# Reading an antibody interface on a Bacteroidota attachment protein

An aspartate sits in a loop beside an oppositely charged lysine, marking this site on the Bacteroidota protein required for attachment to host cells. The binder is an antibody Fv, numbered sequentially along each chain. All structures and outcomes here come from computation, not measurement.

Target: MKTEKKLGIWMDHSTANLMEFTSDPIDIKPIESAFNHDPKADASGGSENEMHNKEQHNEAGYYKKLGTIIKEYNEVVLFGPTNAKVELFNLLKADHAYAGIKFEIMPSDKMTDNQQHAFVRAHFSRNQL

Starting design: VH: QVQLQESGPGLVKPSETLSLTCTVSGFSVGDASWHWVRQAPGKGLEWLGVIYSNGNTHYNTPFTSRLTISVDTSKNQFSLKLSSVTAADTAVYYCARSDNTALDHWGQGTLVTVSS VL: EIVLTQSPDFQSVTPKEKVTITCRASQSILKALHWYQQKPDQSPKLLIKHASTLHSGIPSRFSGSGSGTDFTLTINSLEAEDAATYYCQQSLIEYKTFGQGTKLEIK

The predicted pose of the binder on its target:
Amino acid sequence: MKTEKKLGIWMDHSTANLMEFTSDPIDIKPIESAFNHDPKADASGGSENEMHNKEQHNEAGYYKKLGTIIKEYNEVVLFGPTNAKVELFNLLKADHAYAGIKFEIMPSDKMTDNQQHAFVRAHFSRNQL
Amino acid sequence: QVQLQESGPGLVKPSETLSLTCTVSGFSVGDASWHWVRQAPGKGLEWLGVIYSNGNTHYNTPFTSRLTISVDTSKNQFSLKLSSVTAADTAVYYCARSDNTALDHWGQGTLVTVSS
Amino acid sequence: EIVLTQSPDFQSVTPKEKVTITCRASQSILKALHWYQQKPDQSPKLLIKHASTLHSGIPSRFSGSGSGTDFTLTINSLEAEDAATYYCQQSLIEYKTFGQGTKLEIK
């Protein structure tokens, strides 16, 4: 049945690639195009206060979007080259809504899409033993 | 068997560019991340930077303006250029491969002396 | 910057004894910590990866433990060939740092 929904997220502070793992057959399904977060996006004609608020909401929006998707999964591996994976985990760990989700946080290098998919496949295939 | 070998001049004059090449055998340079690490005489290890399999680089902060790491896939090599060297850049230079962030293969190292 | 501080800087040890070396990180690095051995005039060699995983070909007398900020390398029943300098290295983020090293000498 659907007892185990599994998600891999390769991420840094700007980009997140979401990859759903399936176990029958074993496969990786990308969920959407990569999330892109540009903290330098110029506001057209806004005041200094408006620009500051937009920057704060953009970062919070990035992690909030990821959190909304993560809620649908039983196991999640966060990996990537920056501290973004730890920041997201700490945010979600503090929220009771995520208490039932098994998180793993792993360091990784920057890598190609194919390498990211292989990482996710190897991670969840090993865990099914 | 994966092997890494550093090569380049052992003596470099101040203000010039230190240039080293790491030749990789037994593994494709395009399939991993590659690092440069140095060790001044009698000192500890200092990480210089990395080039990733996707071609992106990341350099240790003090070296951001002076360091270039690049890959030549046709020769299965990666290289280091460190500009504007001083005596403080005298060290043994190592190339290394990372496997899931651990540096699992290292070259033998090459001493570079910066002296007039 | 993530700073790694090793203890002790130097230790004179007797063969067959158990040796413990520590590495402390200035902030949590989860299990993203590796241990290297460097014998005189040689390049570093990977011993332990991801805090506790023994690298292929490394003798089982070596072990690693810890997570977060406090990590330990243990040599059970030291051998003369284990005289070397040992380094920890963090890999949580792109910017890598090494500990200052711990030198072991045989009495």

## Light-chain p.Leu30Phe

Problem: Leu30 in CDR-L1 rests against target Ile105. Is p.Leu30Phe harmful or helpful?

Solution: Very helpful, the prediction suggests, and it is carried forward. Phe30 keeps Ile105 and adds target Val86 and Phe89, probably because its larger ring spans the hydrophobic patch between strand and helix.

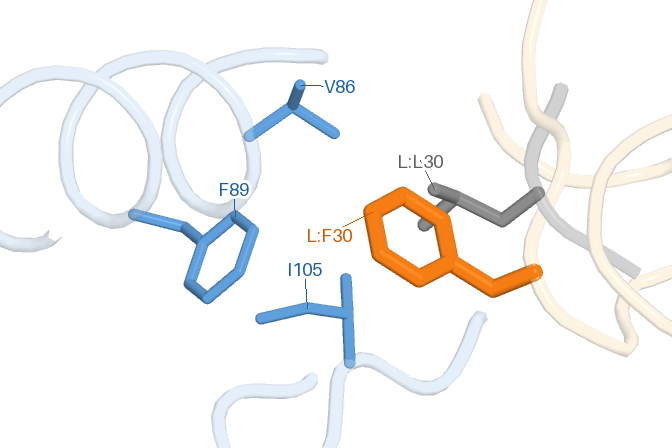
Light-chain p.Leu30Phe, with the old side chain gray, the new one orange, and target Val86, Phe89 and Ile105 blue. Dashes in these pictures mark polar contacts in a single prediction; the text follows the consensus of the predictions, so the two can differ.

## Heavy-chain p.Asn54Asp / light-chain p.Leu92Gln

Problem: Asn54 in CDR-H2 grazes target Lys110, while Leu92 in CDR-L3 contacts target Val86 and hydrogen-bonds to Lys85 through its backbone. Which direction does predicted binding move with p.Asn54Asp/p.Leu92Gln?

Solution: Sharply downward. Asp54 meets Lys110, and Gln92 retains both contacts. Placing a polar amide against Val86 may be costly, but neither mutation is tested alone.

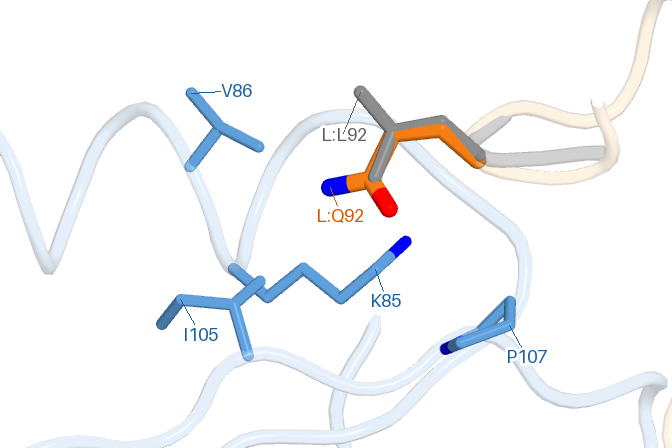
Light-chain p.Leu92Gln with target Lys85, Val86, Ile105 and Pro107.

## Heavy-chain p.Asn56Asp

Problem: Asn56 in CDR-H2 only brushes target Lys110. Would p.Asn56Asp be considered affinity-maturing?

Solution: Yes, predicted affinity improves, and the mutation is kept. Asp56 lies against Lys110 and forms a salt bridge, so charge pairing is the likely benefit.

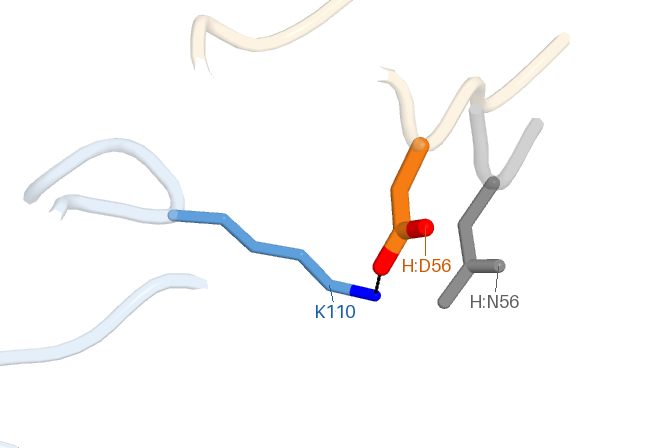
Heavy-chain p.Asn56Asp beside target Lys110.

## Heavy-chain p.Ala32Leu

Problem: Ala32 in CDR-H1 has no consistent target contact. What consequence does p.Ala32Leu have for binding?

Solution: Modelled binding weakens. Leucine finds no partner either. Light-chain Ile93 gains target Thr82, while heavy-chain Asp56 loses its packing against target Lys110, suggesting that the bulk acts indirectly.

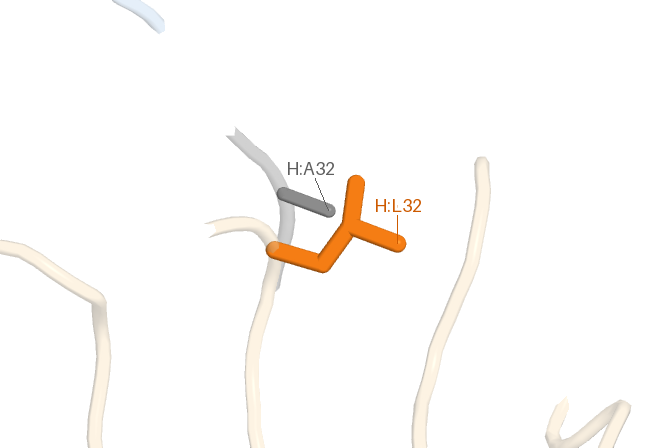
Heavy-chain p.Ala32Leu, with no target residue near enough to draw.

## Heavy-chain p.Thr101Arg / light-chain p.Glu94Asn

Problem: Thr101 in CDR-H3 touches target Pro107 and Ser108. Glu94 in CDR-L3 touches target Pro81 and Thr82, sharing a backbone hydrogen bond with Pro81. Where does p.Thr101Arg/p.Glu94Asn land relative to the best design so far?

Solution: Far below it, with no reliable predicted arrangement from which to read contacts. Arginine may be too bulky, though either mutation could be responsible.

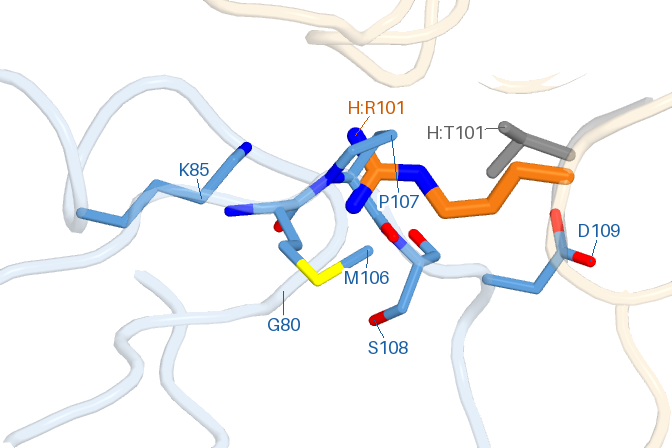
Heavy-chain p.Thr101Arg overlaid on the earlier design's pose, near target Pro107, Ser108 and Asp109.

## Light-chain p.Leu92Pro

Problem: Leu92 lies against target Val86, and its backbone bonds to target Lys85. Could p.Leu92Pro give a tighter hold?

Solution: No, the predicted hold is much looser. The hydrogen bond survives, but the Val86 contact disappears. Proline probably lacks leucine's reach and may also constrain the loop.

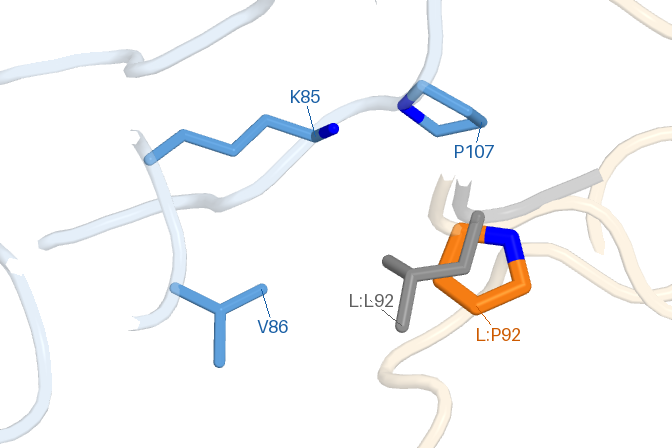
Light-chain p.Leu92Pro with target Lys85, Val86 and Pro107.

## Heavy-chain p.Ser33Arg / light-chain p.Ile93Val

Problem: Ser33 in CDR-H1 contacts target Asp109, and Ile93 in CDR-L3 contacts target Asn83. Is p.Ser33Arg/p.Ile93Val harmful or helpful?

Solution: Harmful, apparently, in the model. Arg33 adds a hydrogen bond to target Lys110's backbone, Val93 shifts to target Thr82, and light-chain Lys96 forms a salt bridge with Asp109. However, heavy-chain Ser98 loses its Asp109 bond and heavy-chain Asp56 its Lys110 packing. Together, the mutations may disrupt more than they add.

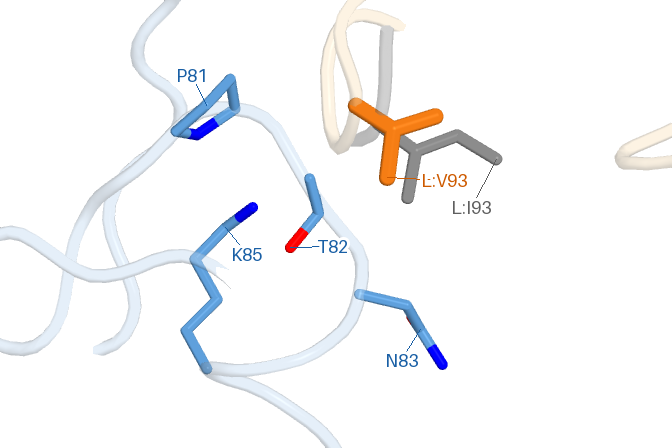
Light-chain p.Ile93Val with target Pro81, Thr82, Asn83 and Lys85.

## Heavy-chain p.Thr101Lys / light-chain p.Ala32Val

Problem: Heavy-chain Thr101 and Ala32 in CDR-L1 both touch target Pro107. Which way does predicted binding move with p.Thr101Lys/p.Ala32Val?

Solution: Steeply downward, leaving no trustworthy model of the complex. Enlarging two neighbours of the same proline may crowd it, although their effects cannot be separated.

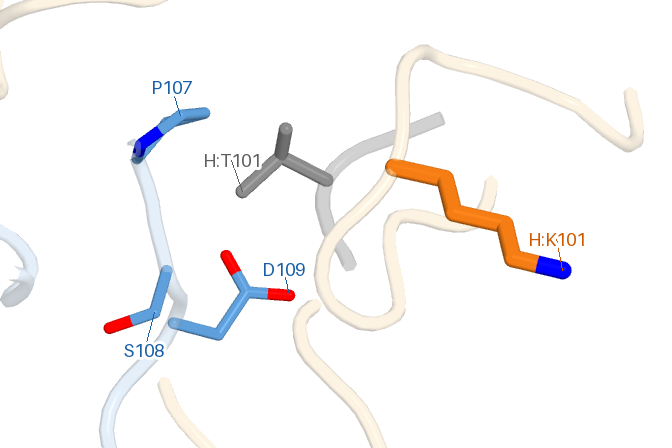
Heavy-chain p.Thr101Lys with target Pro107, Ser108 and Asp109.

## Heavy-chain p.Tyr52Phe / light-chain p.Ser91Val

Problem: Tyr52 in CDR-H2 lies against target Asp109 and Lys110, while Ser91 in CDR-L3 scarcely reaches target Pro107. Would p.Tyr52Phe/p.Ser91Val mature affinity?

Solution: Yes, computed affinity rises, and both mutations are kept. Phe52 retains its partners, and Val91 settles against Pro107. Heavy-chain His58 gains target Pro81, while light-chain Glu94 trades packing there for a hydrogen bond to target Asn83's backbone. Better nonpolar contact may help, but neither mutation earns sole credit.

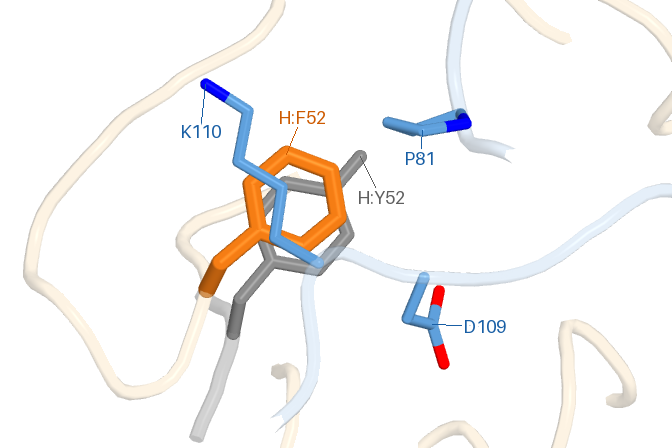
Heavy-chain p.Tyr52Phe with target Pro81, Asp109 and Lys110.

## Heavy-chain p.Asn54Gln/p.Thr101His

Problem: Asn54 skims target Lys110. Thr101 contacts target Pro107 and Ser108, and its backbone now bonds to Asp109. What does p.Asn54Gln/p.Thr101His do to binding?

Solution: Predicted binding becomes weaker. Gln54 contacts Lys110 and bonds to target Met111's backbone. His101 hydrogen-bonds to Ser108 and Asp109 but leaves Pro107. The pair's new polar contacts may not repay that lost packing.

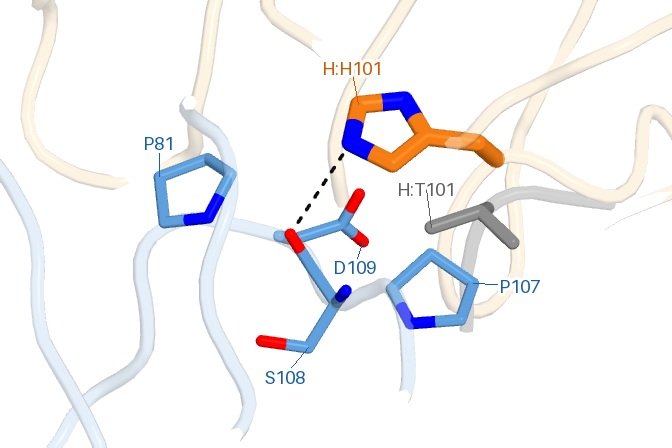
Heavy-chain p.Thr101His with target Pro81, Pro107, Ser108 and Asp109.

## Light-chain p.Val91Leu

Problem: Val91 sits against target Pro107. Where does p.Val91Leu land relative to the best design so far?

Solution: Far below it in the prediction. Leu91 still touches Pro107, but heavy-chain His58 loses target Pro81. The longer side chain may push a close-fitting interface out of alignment.

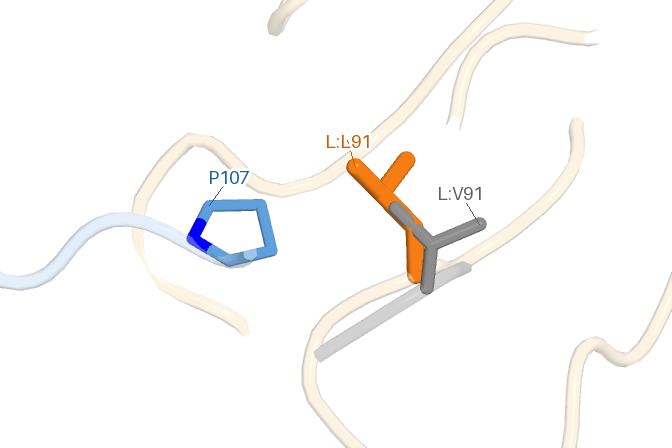
Light-chain p.Val91Leu beside target Pro107.

## Light-chain p.Glu94Gln

Problem: Glu94 touches target Thr82 and hydrogen-bonds to the backbones of Pro81 and Asn83. Could p.Glu94Gln tighten the hold?

Solution: No, the modelled hold loosens. Gln94 keeps only the Pro81 bond, and heavy-chain His58 loses Pro81, despite light-chain gains elsewhere. Glutamine is similar in size, so the carboxylate probably matters.

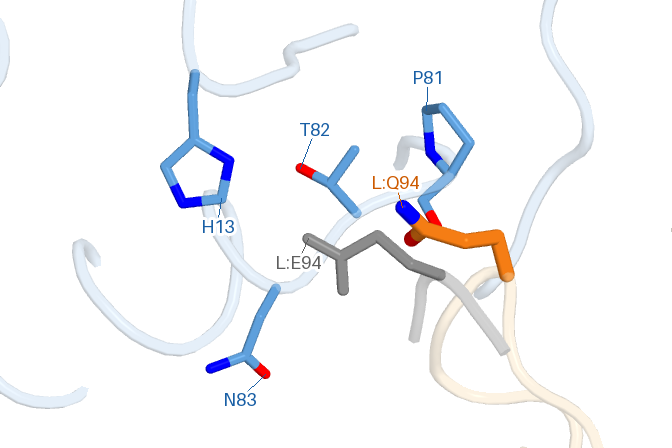
Light-chain p.Glu94Gln with target His13, Pro81, Thr82 and Asn83.

## Heavy-chain p.Thr101Tyr

Problem: Thr101 meets target Pro107 and Ser108, with a backbone bond to Asp109. Is p.Thr101Tyr harmful or helpful?

Solution: Very harmful, by prediction. Tyr101 touches all three residues but loses the hydrogen bond, perhaps because its ring displaces the loop's backbone.

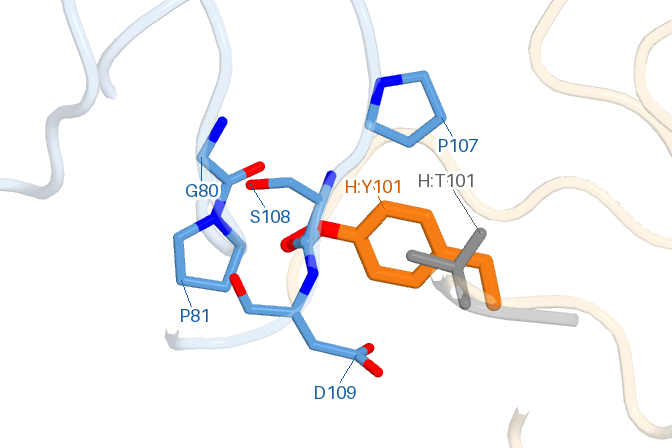
Heavy-chain p.Thr101Tyr near target Pro107, Ser108 and Asp109.

## Heavy-chain p.Asp31Arg

Problem: Asp31 in CDR-H1 makes only glancing contact with target Gln115. Which direction does predicted binding move with p.Asp31Arg?

Solution: Nowhere much; it stays about flat, and Asp31 remains. Arginine likewise grazes Gln115, suggesting a position too peripheral for charge reversal to matter.

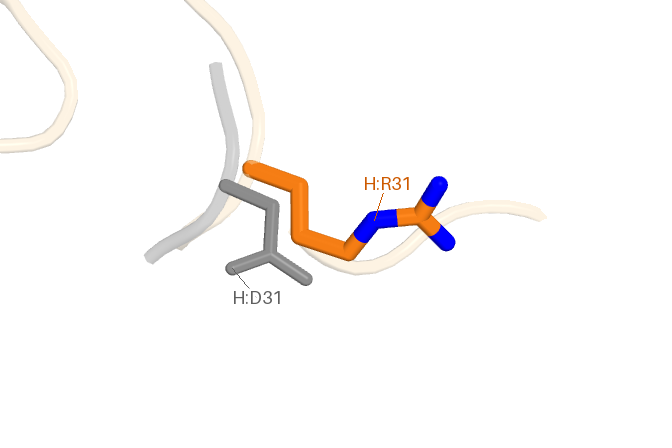
Heavy-chain p.Asp31Arg, with no target residue within drawing range.

## Light-chain p.Val91Tyr/p.Glu94Asn

Problem: Val91 contacts target Pro107, while Glu94 engages target Pro81, Thr82 and Asn83. Would p.Val91Tyr/p.Glu94Asn count as affinity-maturing?

Solution: No, it greatly erodes predicted affinity, and the binder cannot be placed reliably. Crowding at 91 and loss of the carboxylate at 94 could both contribute.

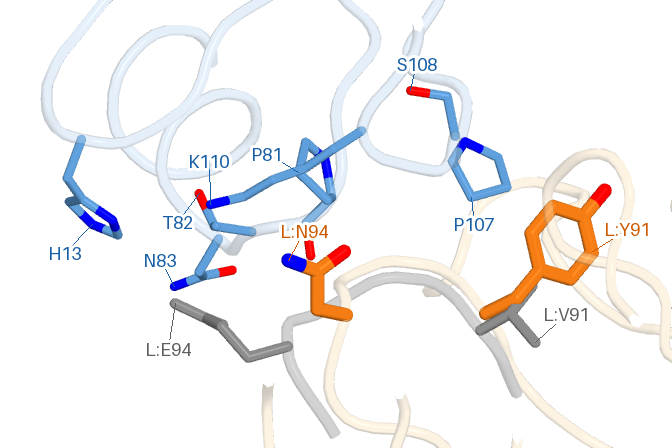
Light-chain p.Val91Tyr/p.Glu94Asn overlaid on the earlier design's pose, near target Pro81, Thr82, Asn83 and Pro107.

## Heavy-chain p.Ser98Asp

Problem: Ser98 in CDR-H3 hydrogen-bonds to target Asp109. What consequence does p.Ser98Asp have for binding?

Solution: Computed binding becomes much weaker. Two negative charges now sit close together and probably repel. Heavy-chain Asp56, His58 and Thr101 also lose packing against target Lys110, Pro81 and Pro107, respectively.

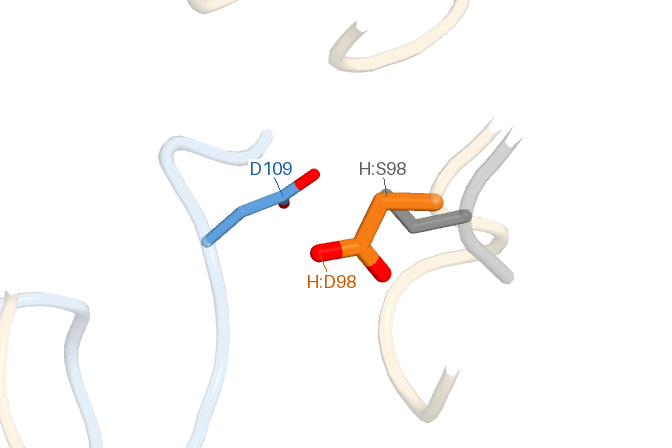
Heavy-chain p.Ser98Asp beside target Asp109.

## Light-chain p.Glu94Tyr

Problem: Glu94 engages the target from Pro81 to Asn83. Where does p.Glu94Tyr land against the best design so far?

Solution: Below it, as modelled. Tyr94 keeps the backbone bond and leans on Pro81, but loses Thr82 and Asn83. Elsewhere, the light chain gains packing while the heavy chain loses some. The ring seemingly cannot replace glutamate's polar interactions.

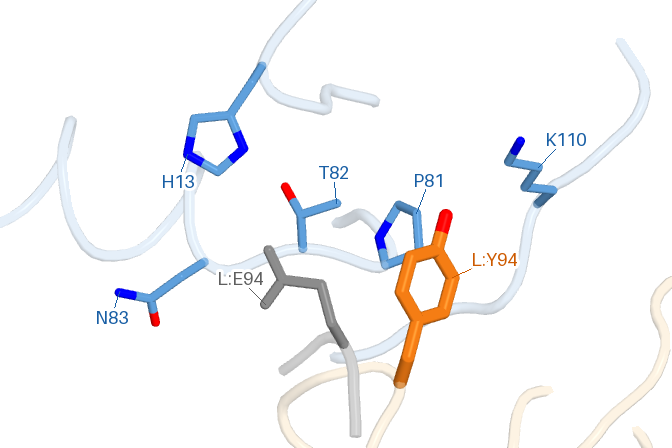
Light-chain p.Glu94Tyr near target Pro81, Thr82 and Asn83.

## What does this target want from a binder?

The best design overall combines heavy-chain p.Tyr52Phe/p.Asn56Asp with light-chain p.Leu30Phe/p.Ser91Val, and its predicted binding ranks far above that of the start.

Final design: VH: QVQLQESGPGLVKPSETLSLTCTVSGFSVGDASWHWVRQAPGKGLEWLGVIFSNGDTHYNTPFTSRLTISVDTSKNQFSLKLSSVTAADTAVYYCARSDNTALDHWGQGTLVTVSS VL: EIVLTQSPDFQSVTPKEKVTITCRASQSIFKALHWYQQKPDQSPKLLIKHASTLHSGIPSRFSGSGSGTDFTLTINSLEAEDAATYYCQQVLIEYKTFGQGTKLEIK

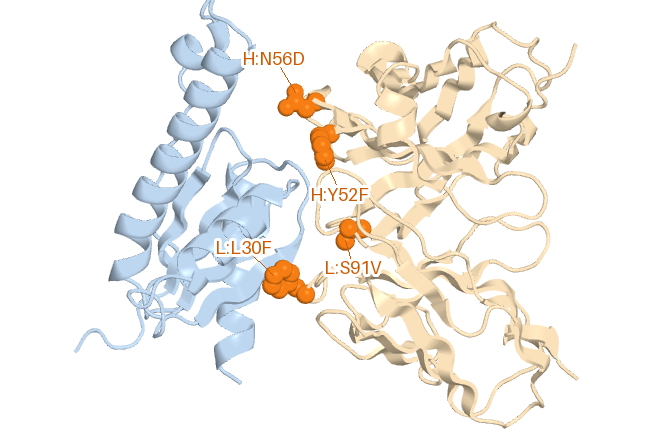
The final complex, with the target pale blue, the binder pale orange, and side chains differing from the start as orange spheres.

On the light chain, the predictions favor an aromatic ring at 30 against target Phe89 and Ile105, leucine at 92 against target Val86, and glutamate at 94 along target Pro81 to Asn83. Around target Pro107, they favor compact residues: light-chain Ala32 and Val91, and heavy-chain Thr101.

At the charged loop, they favor heavy-chain Ser98 as a neutral hydrogen-bond partner for target Asp109, heavy-chain Asp56 opposite target Lys110, and a ring at heavy-chain 52 across both.

They disfavor extra bulk at light-chain 91 or heavy-chain 32 and 101, proline at light-chain 92, replacing light-chain Glu94, and a negative charge at heavy-chain 98. Added contacts appear most useful when they leave the established fit largely intact.